# A nanobody interface with tRNA 2-thiouridine synthesizing protein A

The starting design was a nanobody (VHH) modelled against tRNA 2-thiouridine synthesizing protein A from Actinomycetes. All structures here were computed, and every statement about binding is a prediction from the modelled interface, not a measurement.

Target sequence: MERLPDGAHLLRGGDLGCARLLVLLRQEAKQLPEGAVVHLETSDPIAPIDLPAWCRITGHGYLGPVEDEGVPRYGVRLSPVAKATDPQFPWRVVG

Starting design: QVQLVESGGGLVQAGGSLRLSCAASGSIFHILSLGWYRQAPGKERELVAAISTFDGDTYYADSVKGRFTISRDNAKNTVYLQMNSLKPEDTAVYYCAATLFPDFAYYWGQGTQVTVSS

Structure prediction before any mutation:
Amino acid sequence: MERLPDGAHLLRGGDLGCARLLVLLRQEAKQLPEGAVVHLETSDPIAPIDLPAWCRITGHGYLGPVEDEGVPRYGVRLSPVAKATDPQFPWRVVG
Amino acid sequence: QVQLVESGGGLVQAGGSLRLSCAASGSIFHILSLGWYRQAPGKERELVAAISTFDGDTYYADSVKGRFTISRDNAKNTVYLQMNSLKPEDTAVYYCAATLFPDFAYYWGQGTQVTVSS
Repeated sequence: MERLPDGAHLLRGGDLGCARLLVLLRQEAKQLPEGAVVHLETSDPIAPIDLPAWCRITGHGYLGPVEDEGVPRYGVRLSPVAKATDPQFPWRVVG
Repeated sequence: QVQLVESGGGLVQAGGSLRLSCAASGSIFHILSLGWYRQAPGKERELVAAISTFDGDTYYADSVKGRFTISRDNAKNTVYLQMNSLKPEDTAVYYCAATLFPDFAYYWGQGTQVTVSS
């Protein structure tokens, strides 16, 4: 993961869609300090819809669009208290 | 898992309207967004419209802005695409799609054919 001059971290999506980029972010975030800011670079048009929803669910901070170099970038502040994926919420489907 | 079922496609003359429906069932609390993609023969699938399940923000492709409207009925877990002023260029198979957390898979319905005759 690339470090920017302002101290934020850049994750370039390349050919990946937003969903795959977030899988990579979860893996890379293990190496990041508490409260790190990450700029996610992706041309996937769903990103500004899905990223805020993901931040809401996980407790991360969505920072919105940030300065880019031709491919859109979106800021996320990693929360030290953010929920891990928790499929154990009490949801039951009775068929 | 989520299941997506589209309806409302068909044959319509240019200038006409259609309303597509997509019913989502299953583990709906993990859906980040619902939307519509389309694919014409020989072309890549493109995102047409999407709506956030969290705040209702919408996206529209430039080619459909002002003509198509996406909406959601939270009580029925249904998303709609109102397609007005249809053009032959809108002819495609339309797919309902959902982005799911935590696996971030894009889930697709079976598709519904929309054919716009000149």

Residues are numbered sequentially along each chain, not by an antibody scheme.

The binder's CDR3 lay across the target's helices. Its Phe104 packed on the target's Ala19, Leu22 and Trp54, and its Phe101 on Trp54, Ile57, Thr58 and Thr85. In CDR1, Leu32 rested on the target's Asp50, Ala53 and Trp54, while the binder's Ser33 and Thr99 both hydrogen-bonded to Asp50. CDR2 covered the target's Pro45, Ile49, Pro52, Ala53 and Arg56, and framework Leu47 met Pro45 and Ile46.

Each new design was made from the current lead, initially this nanobody, and compared with it. All edits were to the binder.

## Aromatic side chains across the CDRs

The first design combined F54Y in CDR2 with Y106T in CDR3, and predicted binding was unchanged. Tyr54 kept Phe54's packing on the target's Ala53 and Arg56, exchanging Pro52 for Ile57. The shorter Thr106 lost the tyrosine's packing on target Ala19 and its hydrogen bond to Asp44. Those contacts seemed dispensable here, unless the edits offset each other. The starting design remained the current lead.

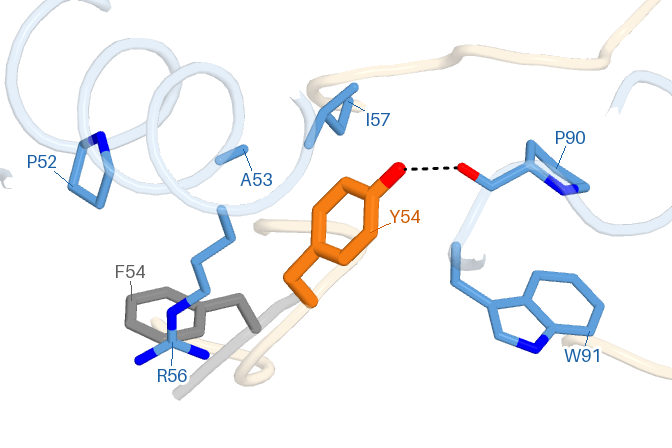
F54Y, with the old side chain in gray, the new one in orange and target residues, including Ala53, Arg56 and Ile57, in blue. Dashes in these pictures mark polar contacts in a single prediction; a bond that most other predictions lack is treated as absent in the text.

S33Y in CDR1, together with F104Y in CDR3, was predicted to be damaging. The complex could not be modelled reliably, so the new contacts were unknown. A bulky ring may not fit where Ser33 had bonded to the target's Asp50, or a hydroxyl at position 104 may be costly beside the target's nonpolar Ala19 and Leu22. Neither edit was kept.

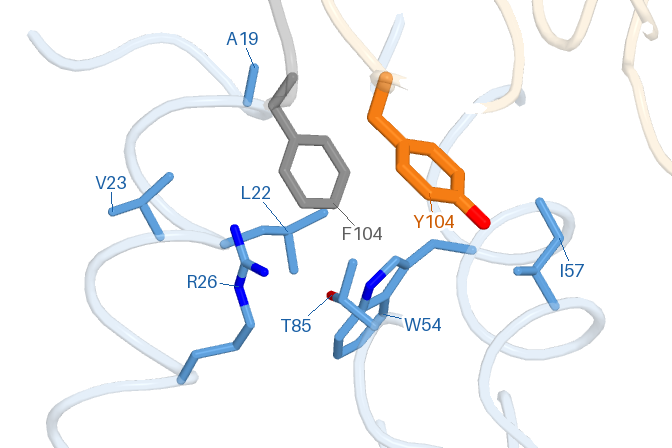
F104Y near the target's Ala19, Leu22 and Trp54, with the variant laid onto the earlier design's pose.

Pairing F29S in CDR1 with F54Y was predicted to be tolerated. The small Ser29 gave up Phe29's packing on the target's Trp91, while Tyr54 again lay on Ala53 and Arg56. The aromatic contact with Trp91 apparently contributed little, and the current lead stayed as it was.

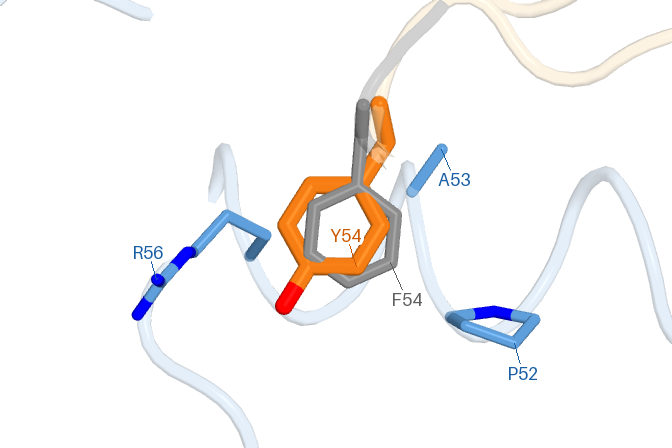
F54Y beside the target's Pro52, Ala53 and Arg56.

With F29G and L32K, both in CDR1, the modelled interaction became much weaker. No dependable pose emerged. Glycine removed the ring that had met the target's Trp91, and lysine put a charge where leucine had packed on Ala53 and Trp54. Since serine had been tolerated at position 29, the lysine was the likelier cause, although glycine could also have loosened the loop.

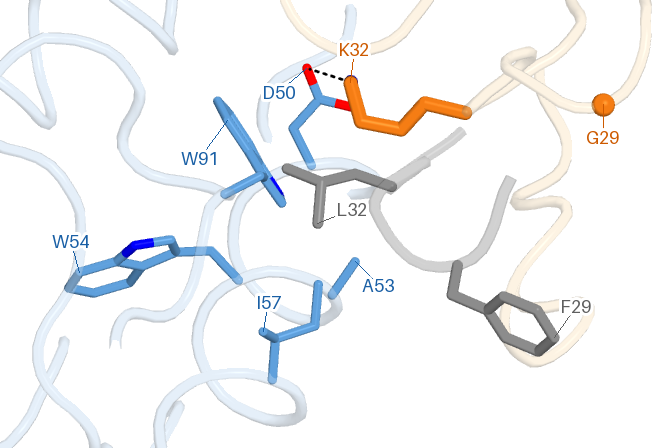
L32K and F29G with the target's Asp50, Ala53, Trp54, Ile57 and Trp91.

## CDR2 and CDR3 against the target's helices

The CDR2 edits A50W and S52G left predicted binding about level. The binder's Ala50 had only grazed the target's Ile46, whereas Trp50 packed on both Ile46 and Ile49. Position 52 stayed at the fringe of Ile49, and the binder's Tyr59 lost its hold on that residue. One hydrophobic contact may simply have replaced another, and the pair was not carried forward.

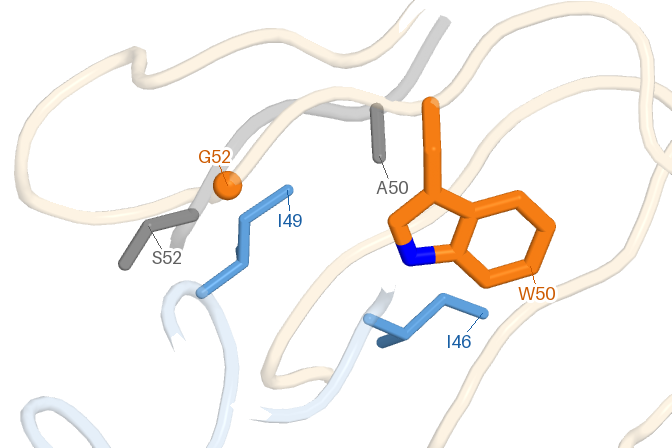
A50W and S52G near the target's Ile46 and Ile49.

A design carrying F54Y and F104L outperformed the current lead in silico. Leu104 kept the phenylalanine's packing on the target's Ala19 and Leu22, and met Val23 instead of Trp54. Tyr54 only brushed the target, and the binder's His30 gained contact with Trp91. A branched aliphatic side chain may fit this nonpolar helix face better than a flat ring. The earlier neutral designs with F54Y pointed toward F104L, but it was never tested alone. Both edits entered the new current lead.

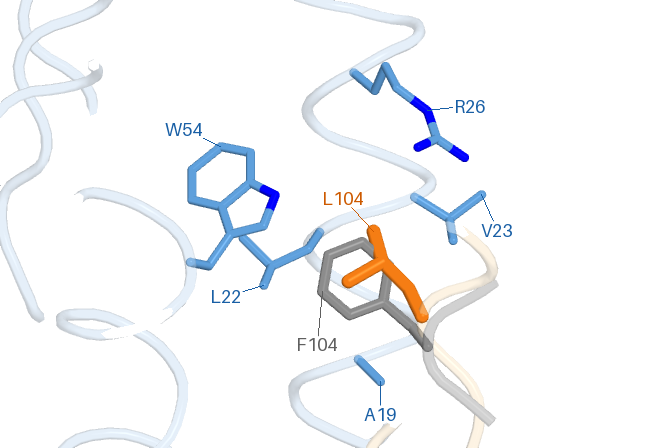
F104L among the target's Ala19, Leu22, Val23, Arg26 and Trp54.

Next came Y54Q, and predicted binding was improved. Where the tyrosine had made only glancing contact with the target's Ala53, Arg56 and Ile57, glutamine packed on Ala53 and Arg56. Phenylalanine had packed there too, so contact alone did not explain the gain; a flexible, polar side chain may better suit the neighborhood of a charged arginine. Gln54 was carried forward.

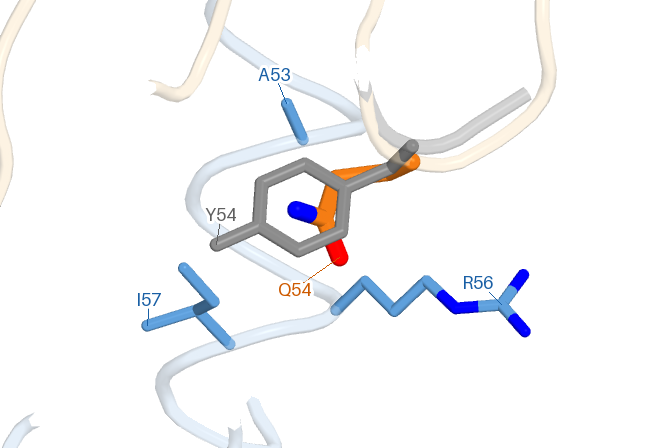
Y54Q beside the target's Ala53, Arg56 and Ile57.

## CDR1, CDR3 and the target's polar groups

H30F in CDR1 and Y106F in CDR3 were together predicted to destabilize the complex. Phe30 still packed on the target's Pro90 and Trp91 and added Arg92, but could not make the histidine's hydrogen bond to the Pro90 backbone. Phe106 lost the tyrosine's packing on target Ala19 and Ile46, and its hydrogen bonds to Asp44 and the backbone of Cys18 and Ala19. Losing polar contacts may have mattered, but Y106T had been tolerated in an earlier setting, so neither edit could be singled out. Both were dropped.

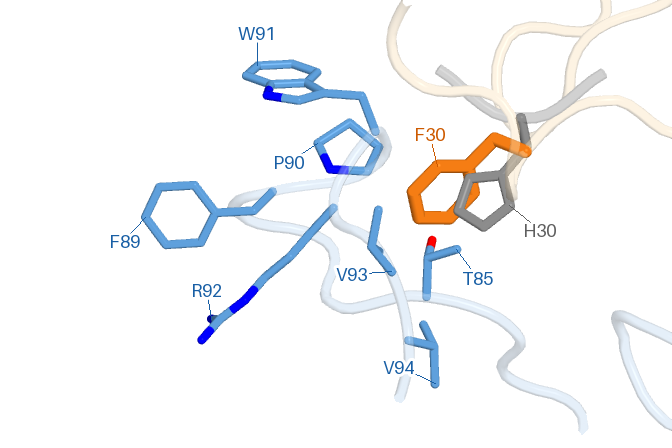
H30F near the target's Pro90, Trp91 and Arg92.

The CDR3 edit T99L was predicted to be advantageous. Leucine gave up the threonine's hydrogen bond to the target's Asp50 but still packed against it. The binder's Tyr106 now bonded to Asp50, releasing the backbone of target Cys18 and Ala19, while His30 lost its bond to Pro90. Binder Ala50 gained packing on target Ile46, and Leu104 on Trp54. The larger side chain plausibly tightened the surrounding packing while tyrosine satisfied the carboxylate. This design became the current lead.

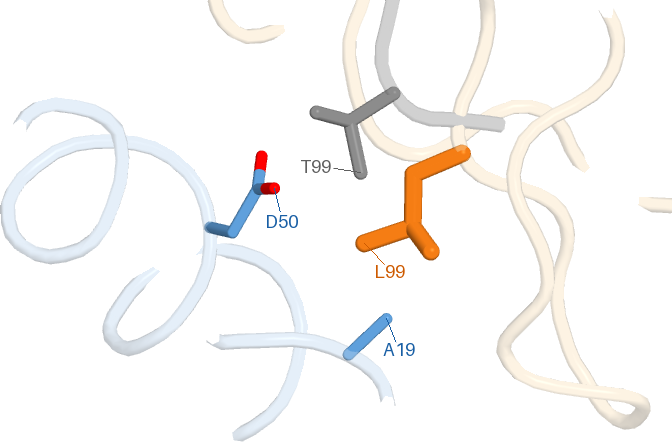
T99L with the target's Ala19 and Asp50.

P102D, also in CDR3, made no appreciable difference to predicted binding. The backbone of Pro102 had hydrogen-bonded to the target's Arg26. Aspartate might have formed a salt bridge, yet it made only slight contact with the arginine, and the pose shifted. Proline was retained.

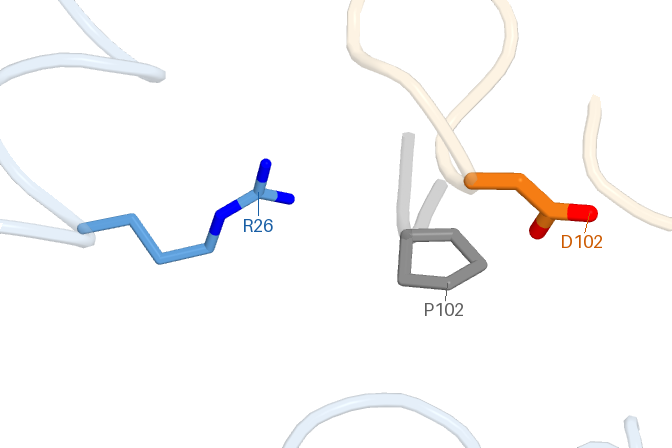
P102D beside the target's Arg26.

## CDR1 and CDR2 along the helix from Ile49 to Ile57

D57E in CDR2 was tolerated in silico. The binder's Asp57 had packed on the target's Ile49, which the longer glutamate only skimmed, while binder Phe29 regained contact with Trp91. An extra methylene with the same charge seemed to offer this nonpolar neighbor nothing, and the current lead stood.

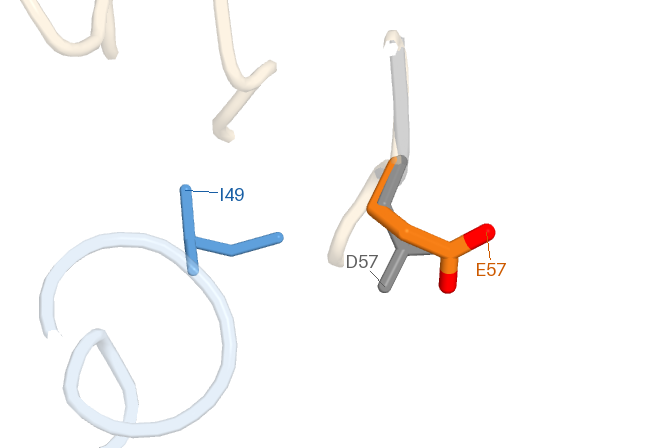
D57E near the target's Ile49, with the old binder laid onto the new pose.

When L32K was made alone, predicted binding was sharply reduced. Leu32 had been nestled against the target's Ala53, Trp54 and Ile57, and with lysine no trustworthy pose was found. Burying a charge in this hydrophobic patch was the probable cost. This edit could also account for the earlier result with F29G and L32K. Leucine stayed.

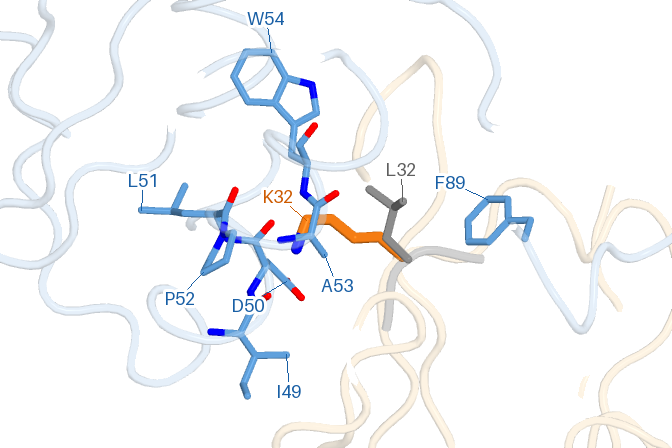
L32K near the target's Asp50, Ala53 and Trp54, with the variant laid onto the earlier design's pose.

After D55G in CDR2, the modelled interaction was about as strong as before. Asp55 had made no lasting contact, and glycine just reached the target's Arg56. The binder's Asp57 left target Ile49 for a salt bridge with Arg56, while Gln54 moved from Ala53 and Arg56 to Pro90. A more flexible loop apparently traded contacts evenly, and the edit was set aside.

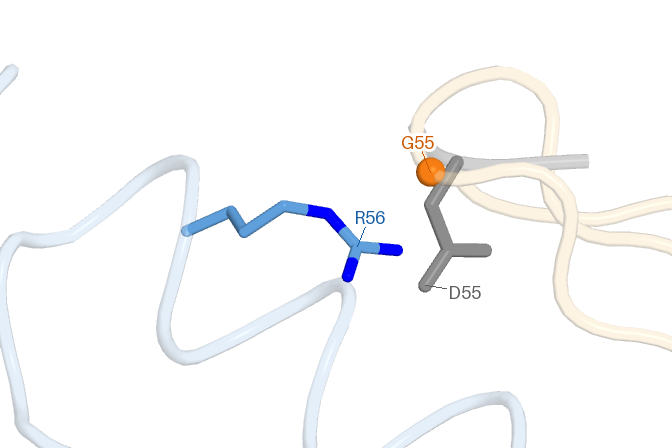
D55G beside the target's Arg56.

The CDR2 pair T53F and T58Y was predicted to be neutral. Position 53 had no consistent contact with either side chain, and position 58 only edged the target's Ile49 before and after. The added rings seemingly found no surface to cover, so the threonines remained.

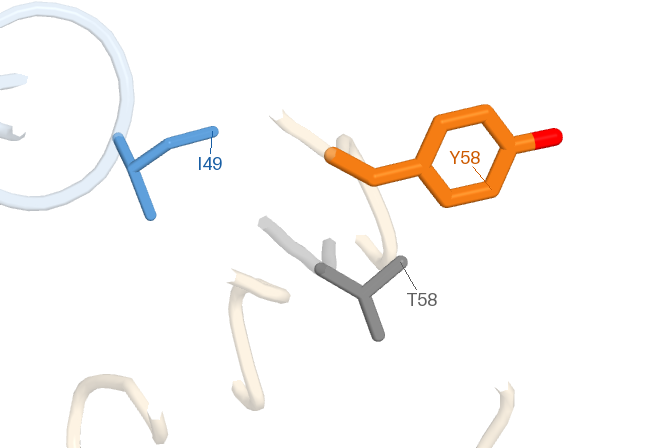
T58Y near the target's Ile49.

## The CDR1 rim and the base of CDR2

G26I in CDR1 neither stabilized nor destabilized the predicted complex. Neither glycine nor isoleucine engaged the target, which probably explained why the added bulk did not matter. It was not adopted.

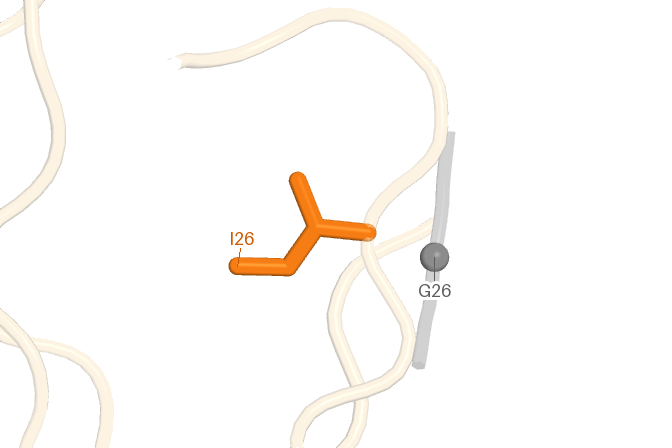
G26I, with the old binder laid onto the new pose and no target residue close enough to draw.

A design with A50N, at the base of CDR2, underperformed the current lead by a wide margin in silico. Asparagine still packed on the target's Ile46, as alanine had, but the binder's Tyr106 lost contact with Ile46 and its Asp57 with Ile49. Tryptophan had been tolerated here alongside S52G, so polarity was a likelier problem than size: an amide is costly to bury against isoleucine. Alanine was kept.

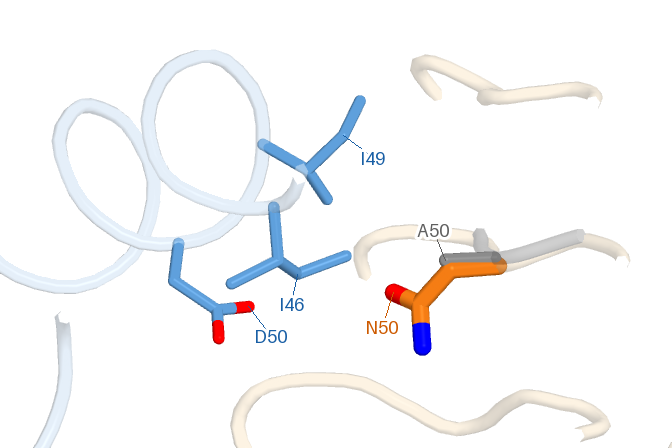
A50N with the target's Ile46, Ile49 and Asp50.

Combining S27N in CDR1 with P102D left predicted binding unchanged. Position 27 stayed clear of the target as serine or asparagine. Asp102 again replaced the proline's backbone hydrogen bond to target Arg26 with a marginal contact, suggesting that this bond was not essential. The current lead was retained.

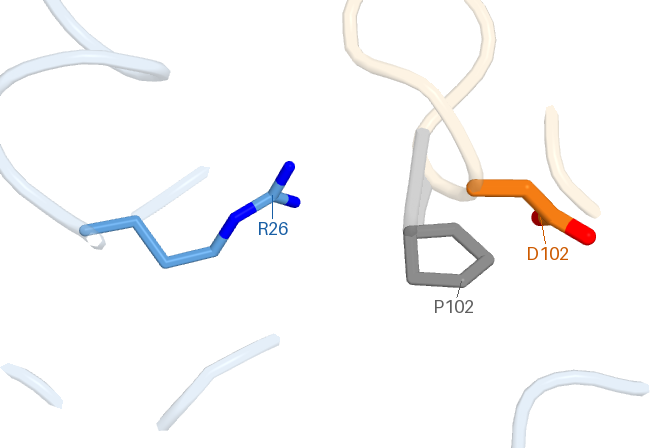
P102D next to the target's Arg26.

S27G was predicted to be tolerated. Glycine, like serine, had no stable target contact. The binder's framework Asn74 gained a hydrogen bond to the target's Trp91 and Asn77 packed on it, while Gln54 lost a backbone hydrogen bond to Arg56. These changes may have cancelled out, and the edit was not carried forward.

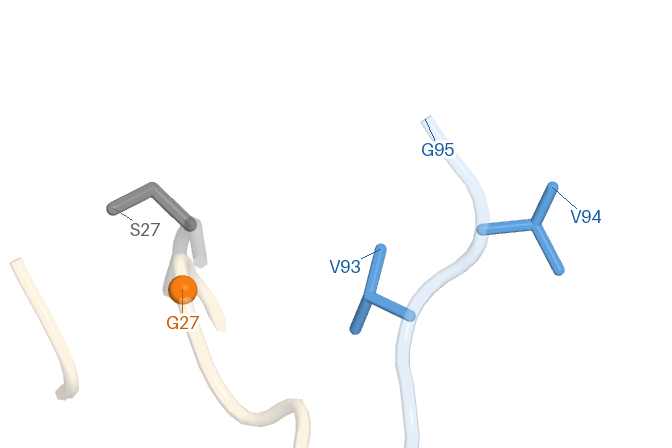
S27G with the target's Val93, Val94 and Gly95.

## The whole interface

The best design overall carried F54Q (by way of tyrosine), T99L and F104L. Its predicted binding was greatly improved over the start, and its interface was modelled with confidence.

Final design: QVQLVESGGGLVQAGGSLRLSCAASGSIFHILSLGWYRQAPGKERELVAAISTQDGDTYYADSVKGRFTISRDNAKNTVYLQMNSLKPEDTAVYYCAALLFPDLAYYWGQGTQVTVSS

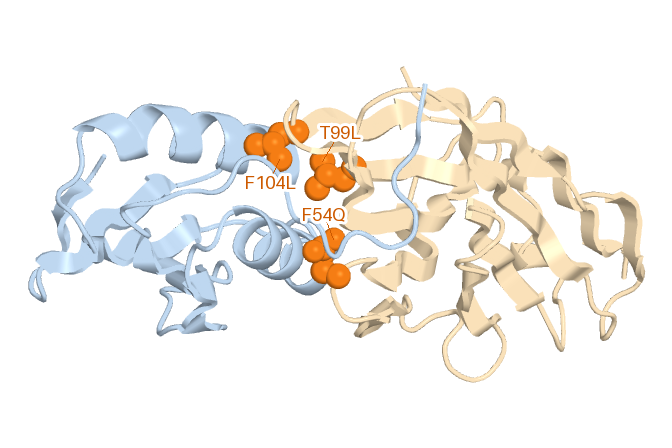
The final complex, with the target in pale blue, the binder in pale orange and side chains that differ from the start as orange spheres.

## What this target wants from a binder

The predictions favor nonpolar cover for the target's helices. The binder's Leu32 and Phe101 shared the patch around target Trp54 and Ile57, and Leu104 covered Leu22, Val23 and Trp54. Phe101 was never varied, and Leu104 arrived with another edit, so their individual worth is less certain. Beside the target's Ile46, binder position 50 appears to need a nonpolar side chain, with alanine sufficient. The binder's Leu47 and Tyr59 completed that patch.

At the target's Asp50, the models favor leucine over threonine at binder position 99, with Ser33 and Tyr106 supplying the hydrogen bonds. Next to the target's Arg56, they prefer glutamine to an aromatic ring at binder position 54.

The clearest things to avoid are lysine at binder position 32 and asparagine at 50. The pairs S33Y with F104Y and H30F with Y106F were also disfavored. Extra bulk at binder positions 26, 53 and 58, substitutions at 27, and an acidic side chain near the target's Arg26 brought no predicted gain.